# Substitutions in a minibinder against a DUF1573 domain-containing protein

The target was a DUF1573 domain-containing protein from a Chitinophagaceae bacterium.

Target sequence: MQWLDSVVNFGTINFGEKVEIKYKFKNIGDFPLVLTNVVPGCGCTVTDFTSAPIAPKEEGYITATFDSNRSHGGVVRKSIYCQTNTKFKQKHELVFTGEVRDCNSCDY

Starting minibinder: SREDARFERRYTRIFAAMAAMLDEKYGLRSPEGRRRFLEQMEENLRLLQAQFSSPRRRAMLRRIHDRAVARRLAQ

The predicted pose of the binder on its target:
């Protein structure tokens, strides 16, 4: 398994906006690859992912939708955790970063 | 439960796809192909079972696996 993108900067958004982040990966192994679990680190994020097995040499994805209404203003760094059916490393951390603007009073 | 039904549907599809891929790779007509197919299907089952701590979920995976293997061997 090889991540093509494991850290994504979504740039700057205004408070109240949502942003979609996409992580791509490739099955560089010899057997079908399965994402068994995908869990966002906060309730501010909803995830979707390739539910079918990914054949050797093919790509899969994880998509995260970050809702800035359910988070804080300022600099954002959040994680998404996933698990795979791979022998040597079953647990993976994906990260997205960015900034939420126009909410000086939303810090509390 | 709805959660159990979703799990059953997802892993039935997964094991059916795995069996199809390994059947294509090894071929079930020869004794060697069948042996490799069975070995790899069992290895994939063990890797998937390791992702779940629940004995009930592991047993579900075994049943789903066995059904997919039996279906391929009967063709």
């Amino acid at each position: 398994m090889q991540w093509l993108d494991s850290v994504v900067n979504f740039g700057t958004i205004n408070f109240g906006e949502k942003v979609e982040i996409k992580y791509k990966f490739k099955n560089i192994g010899d057997f079908p690859l399965v994402l068994t679990n995908v869990v966002p680190g906060c309730g501010c994020t909803v995830t979707d992912f390739t539910s079918a097995p990914i054949a050797p040499k093919e790509e899969g994805y994880i998509t995260a939708t970050f809702d800035s209404n359910r988070s804080h203003g300022g600099v954002v760094r959040k994680s998404i955790y996933c698990q795979t059916n791979t022998k040597f490393k079953q647990k993976h951390e994906l990260v997205f970063t960015g900034e939420v603007r126009d909410c000086n009073s939303c810090d509390y | 439960s709805r959660e159990d039904a979703r799990f059953e549907r997802r892993y039935t599809r997964i094991f059916a796809a795995m069996a199809a891929m390994l059947d294509e790779k090894y071929g079930l007509r020869s004794p060697e192909g069948r042996r490799r197919f069975l070995e790899q299907m069992e290895e994939n089952l063990r890797l998937l079972q390791a992702q779940f701590s629940s004995p009930r979920r592991r047993a579900m995976l075994r049943r789903i696996h066995d059904r997919a293997v039996a279906r391929r061997l009967a063709q």

All structures and changes in binding described here were computed, not measured.

## N44Q

N44Q improved predicted target engagement relative to the starting design. Asn44, on the binder's second helix, had only grazed target Phe31 and Pro32, whereas Gln44 hydrogen-bonded to target Asn85. The extra methylene probably brought the amide within reach. Although binder Leu48 lost its packing on target Val34, this candidate became the baseline, the best design so far and the parent of the next candidate.

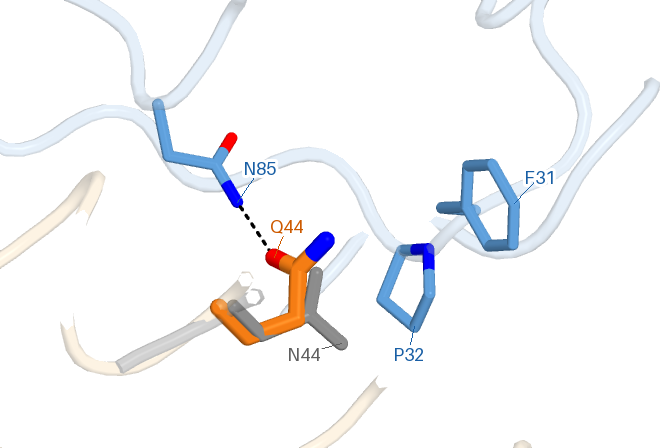
N44Q beside target Phe31, Pro32 and Asn85, with the old side chain in gray, the new one in orange and target residues in blue. Throughout, dashed lines are the polar contacts of just the one model drawn; the description keeps to bonds found in a majority of the models.

## L22F/A50R

Predicted binding after L22F/A50R was about the same, and the baseline stood. On the first helix, Phe22 packed against target Phe31 and Pro32, which leucine had scarcely reached. Arg50 brushed target Lys87 and Gln90, and binder Gln51 gained a hydrogen bond to that glutamine. The added contacts brought no evident benefit.

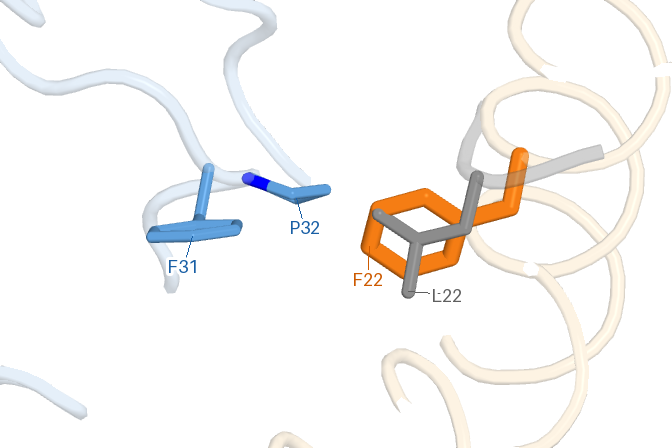
L22F with target Phe31 and Pro32.

## I14L/Q51A

The next candidate, I14L/Q51A, diminished predicted binding. Leu14 kept isoleucine's packing on target Val34 and Pro53, but Ala51 gave up glutamine's hydrogen bonds to target Thr36 and the Thr84 backbone. The first helix also traded contacts with target Pro53 and Ala55 for contacts with Phe31. The missing hydrogen bonds were a plausible cause, though neither substitution was tested alone.

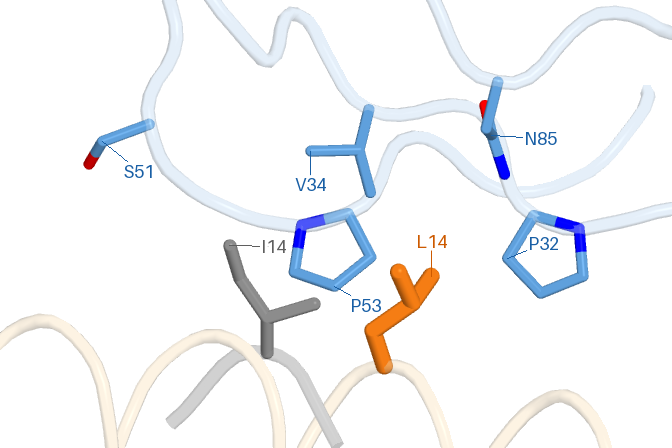
I14L among target Pro32, Val34, Ser51, Pro53 and Asn85.

## Q40A/Q51N

With Q40A/Q51N, modelled engagement improved, and both substitutions entered the baseline. Ala40 gave up most of glutamine's packing on target Phe31. Asn51 kept the hydrogen bonds to target Thr36 and the Thr84 backbone and added one to Gln83, while binder Leu48 regained target Val34. The shorter amide may have fitted this polar strand surface better, but the gain belonged to the pair.

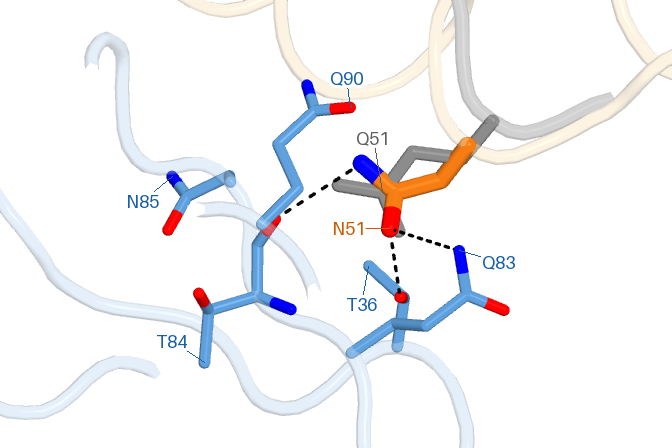
Q51N with target Thr36, Gln83, Thr84, Asn85 and Gln90.

## M21L/R46E

Binding after M21L/R46E was predicted to fall. Binder Met21 had lain across target Pro32, Pro53 and Ala55, and the shorter, branched leucine lost Pro53. Position 46 made no steady contact as either residue, although binder Glu43 gained a salt bridge to target Lys87. Methionine's reach may have been what was missed.

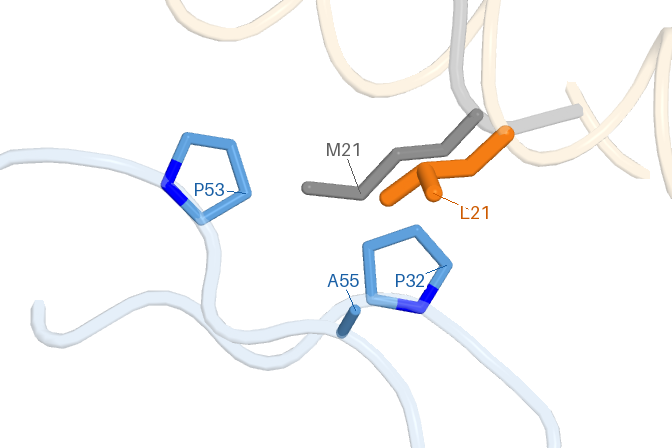
M21L against target Pro32, Pro53 and Ala55.

## Y26I/L47Q

Y26I/L47Q also weakened computed binding. Ile26 lost tyrosine's slight contact with target Phe31. Binder Leu47 had packed on target Asn85 and Lys87, and Gln47 kept only Asn85. Lysine's methylenes offer a nonpolar surface that probably suited leucine better than an amide.

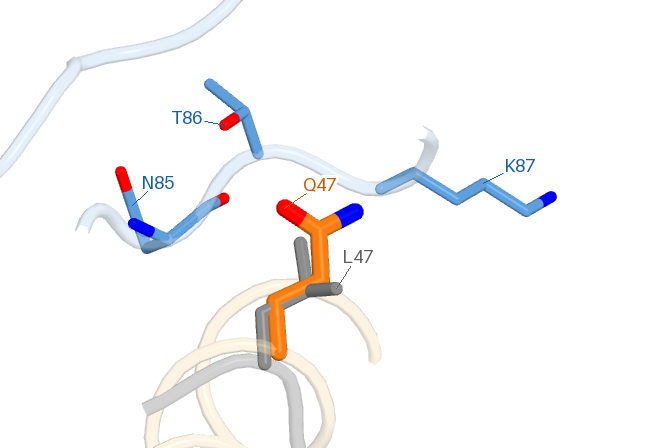
L47Q beside target Asn85, Thr86 and Lys87.

## R10Q/I14V

Predicted engagement after R10Q/I14V fell below the baseline. Arg10, on the first helix, had hydrogen-bonded to the backbone of target Leu35 and Thr36, whereas Gln10 made no lasting contact. The smaller Val14 held target Val34 but lost Pro53, and binder Asn51 lost its bond to target Gln83. Either shortened side chain could have contributed.

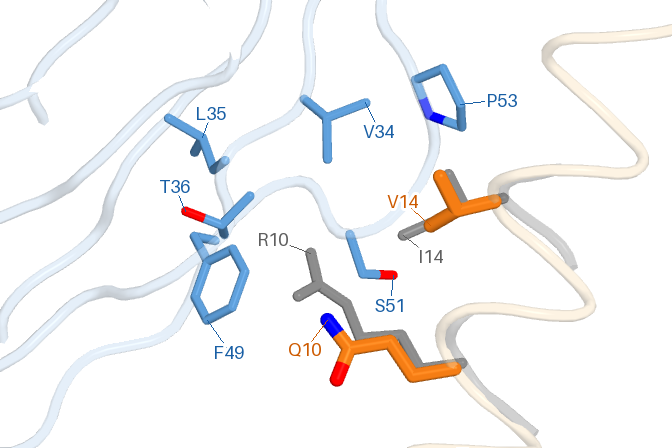
R10Q/I14V with target Val34, Leu35, Thr36, Phe49, Ser51 and Pro53.

## M18R/L22V

Predicted binding dropped sharply after M18R/L22V. Met18 had packed on target Pro32, but Arg18 lay against Phe31 instead, and Val22 lost leucine's contact with Phe31. Binder Met21 moved from target Pro53 and Ala55 to Phe31 and Pro56, and binder Leu48 left target Val34. A charge and a smaller side chain apparently disrupted this hydrophobic patch, despite a new salt bridge from binder Lys25 to target Asp30.

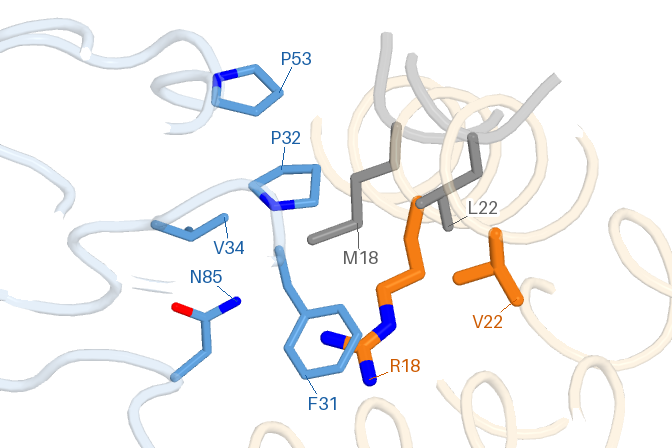
M18R/L22V near target Phe31, Pro32, Val34, Pro53 and Asn85.

## L47I

L47I on its own greatly diminished modelled binding. Ile47 still packed on target Asn85 and Lys87, and binder Glu43 gained a salt bridge to that lysine, but binder Leu48 lost target Val34. These changes hardly explained so large a drop. Branching at the beta carbon may have altered how the helix sat.

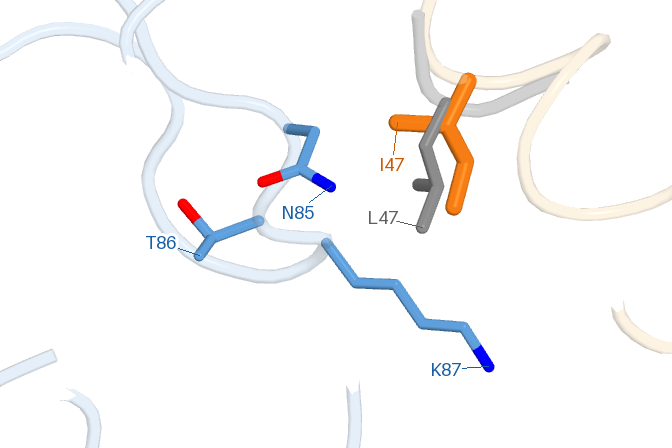
L47I against target Asn85, Thr86 and Lys87.

## R10N/M21S

R10N/M21S left predicted engagement far below the baseline. Asn10 lost arginine's backbone hydrogen bonds and merely brushed target Ser51, while Ser21 kept target Pro32 but lost Pro53 and Ala55. Binder Asn51 again lost its bond to target Gln83. New hydrogen bonds from binder Arg13 to target Ser51, and from the binder's Leu47 backbone to target Gln90, evidently did not compensate.

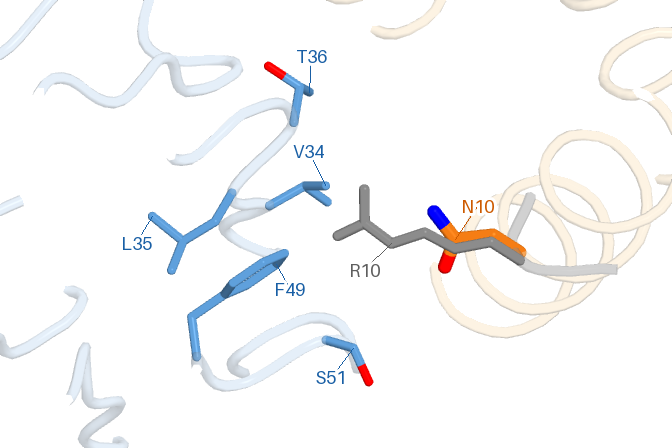
R10N with target Val34, Leu35, Thr36, Phe49 and Ser51.

## K25E

Binding after K25E was computed to be weaker. Binder Lys25 had only lightly touched target Asp30 and Phe31, and Glu25 made no steady contact. Placing a negative charge near the aspartate may have turned a loose attraction into repulsion.

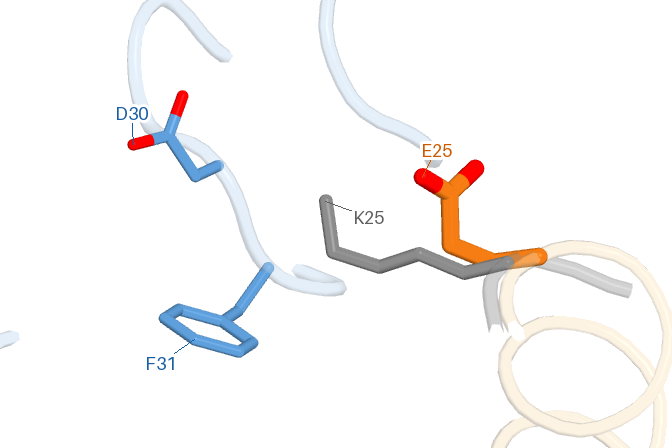
K25E near target Asp30 and Phe31.

## R10M/A50L

R10M/A50L lowered predicted binding as well. Methionine is long but cannot donate hydrogen bonds as arginine does, and Met10 only grazed target Leu35. Leu50 packed on target Gln90, which alanine had hardly reached, but this apparently did not offset the lost backbone bonds.

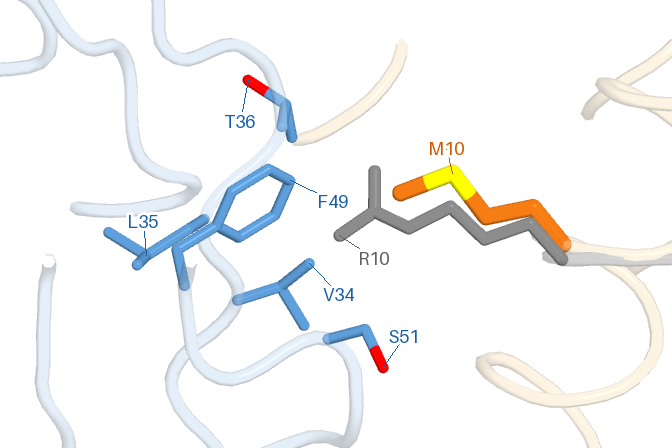
R10M beside target Val34, Leu35, Thr36, Phe49 and Ser51.

## L48N

Modelled engagement was greatly reduced by L48N. Leu48, on the second helix, had packed on target Val34 and Asn85, whereas Asn48 made only glancing contact with those residues and Thr36. As the sole substitution, it suggested a strong need for nonpolar packing here.

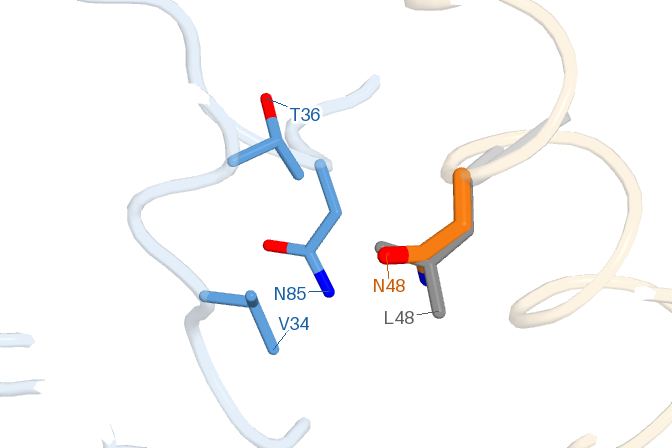
L48N with target Val34, Thr36 and Asn85.

## I14K/A50L

Predicted binding after I14K/A50L was reduced. Lys14 preserved the packing on target Val34 and Pro53 and added a hydrogen bond to the target's Ser51 backbone, but binder Arg10 lost its bond to target Leu35. Leu50 again packed on target Gln90. The lysine may have disturbed the neighbouring arginine, though its effect was not isolated.

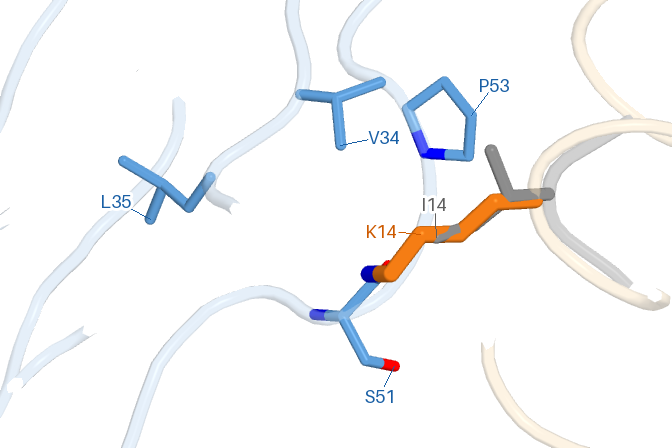
I14K among target Val34, Leu35, Ser51 and Pro53.

## R10L

R10L, examined alone, diminished predicted binding. Leu10 barely reached target Ser51, and the hydrogen bonds to the target's Leu35 and Thr36 backbone were gone. Together with the glutamine, asparagine and methionine variants, this implied that the site needed both length and a hydrogen-bond donor.

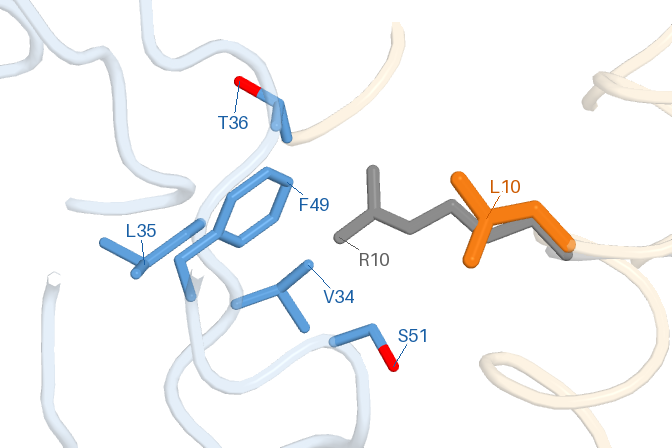
R10L with target Val34, Leu35, Thr36, Phe49 and Ser51.

## R10L/N51S

Computed engagement with R10L/N51S was likewise below the baseline. Leu10 again lacked the backbone bonds. Binder Ser51 kept the hydrogen bond to target Thr36 and bonded through its backbone to target Asn37, but lost Gln83 and Thr84. Because R10L was unfavorable by itself, serine's share remained unclear.

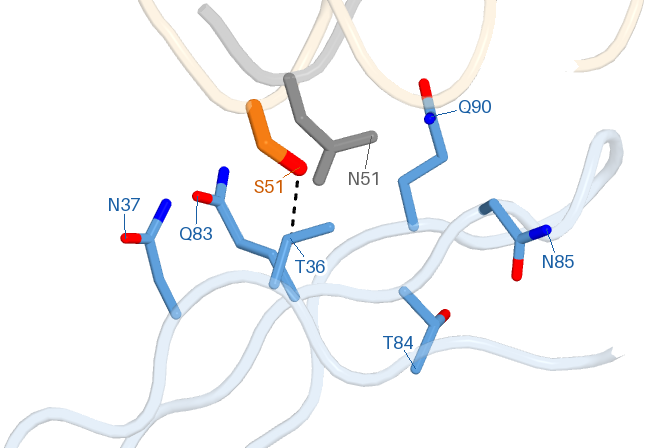
N51S with target Thr36, Asn37, Gln83, Thr84, Asn85 and Gln90.

## Y11W/L48I

Predicted binding after Y11W/L48I improved, and this candidate became the baseline. On the first helix, Tyr11 had scarcely touched target Thr36, whereas the larger Trp11 packed on both Val34 and Thr36. Ile48 packed on target Thr36 in place of leucine's Val34 and Asn85, and binder Asn51 added packing on target Gln83. The indole may have covered the valine that position 48 vacated, so the two substitutions were possibly complementary.

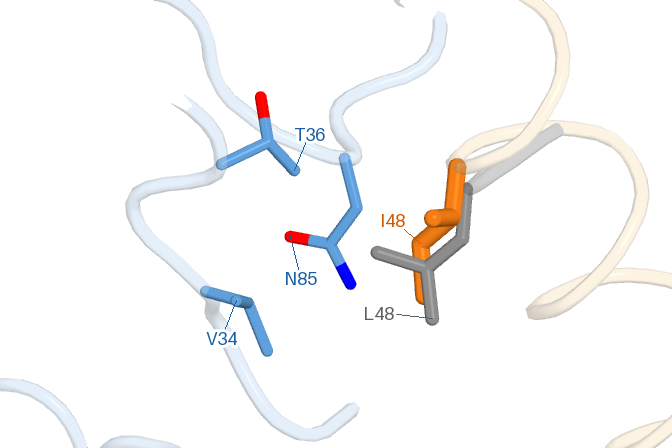
L48I beside target Val34, Thr36 and Asn85.

## K25S/L47F

K25S/L47F greatly weakened modelled binding. Ser25 lost lysine's light contact with target Asp30 and Phe31. Phe47 still packed on target Asn85 and Lys87, but binder Ile48 came off target Thr36. As with isoleucine at position 47, a differently shaped hydrophobe seemed to unseat its neighbour, although K25S may have shared the cost.

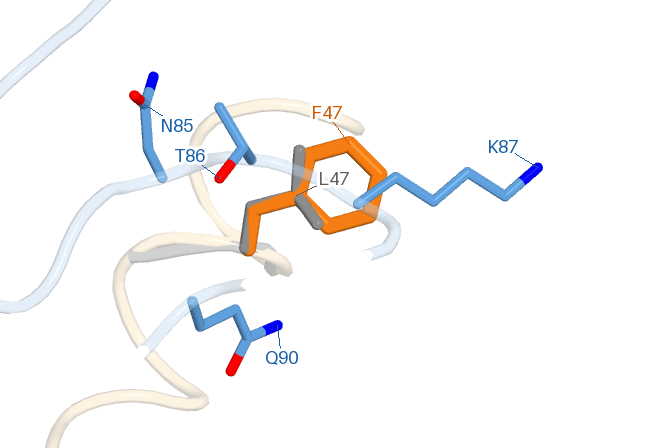
L47F against target Asn85, Thr86, Lys87 and Gln90.

## L47P

L47P put predicted engagement far below the baseline. Leucine had packed on target Asn85 and Lys87, but the proline variant could not be placed reliably on the target, so its contacts were unknown. Proline lacks a backbone amide hydrogen and probably distorted the second helix.

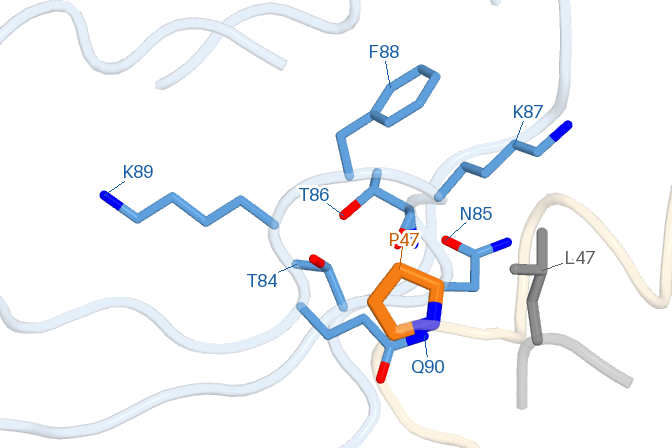
L47P laid onto the earlier design's pose, with target residues Thr84 to Gln90.

## The resulting design

The best design carried Y11W/Q40A/N44Q/L48I/Q51N. It was predicted to bind far better than the starting design, and its interface was modelled with confidence.

Final sequence: SREDARFERRWTRIFAAMAAMLDEKYGLRSPEGRRRFLEAMEEQLRLIQANFSSPRRRAMLRRIHDRAVARRLAQ

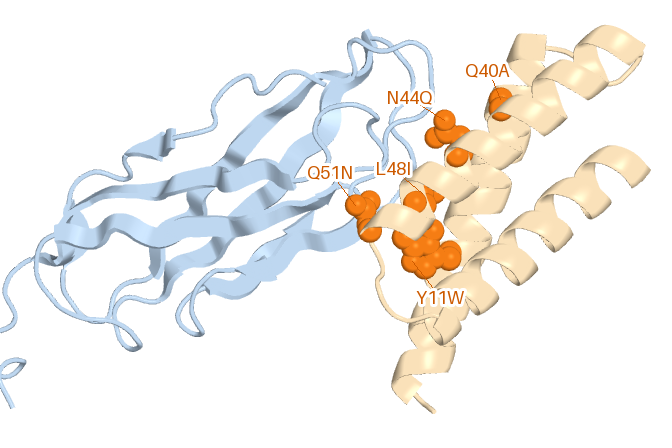
The whole final complex, with the target in pale blue, the binder in pale orange and the side chains that differ from the start as orange spheres.

## What this target wants from a binder

On the binder's first helix, the predictions favored arginine at position 10, hydrogen-bonding to the target's Leu35 and Thr36 backbone and packing on Phe49. They also favored a nonpolar face of Trp11, Ile14, Ala17, Met18, Met21 and Leu22 over target Val34, Thr36, Pro32 and Pro53.

On the second helix, they favored amides of suitable length, with Gln44 reaching target Asn85 and Asn51 bonding to target Thr36, Gln83 and the Thr84 backbone. Between these, position 47 preferred leucine against target Asn85 and Lys87, and position 48 needed an aliphatic side chain. Support for Trp11, Ile48, Ala40 and Asn51 came only from paired substitutions.

The predictions argued against replacing Arg10 or Leu47, putting a small polar residue at position 48, or bringing an acid to position 25 near target Asp30. Candidates that shortened or charged the first helix's nonpolar face also fared worse, and those with larger side chains at position 50 showed no gain.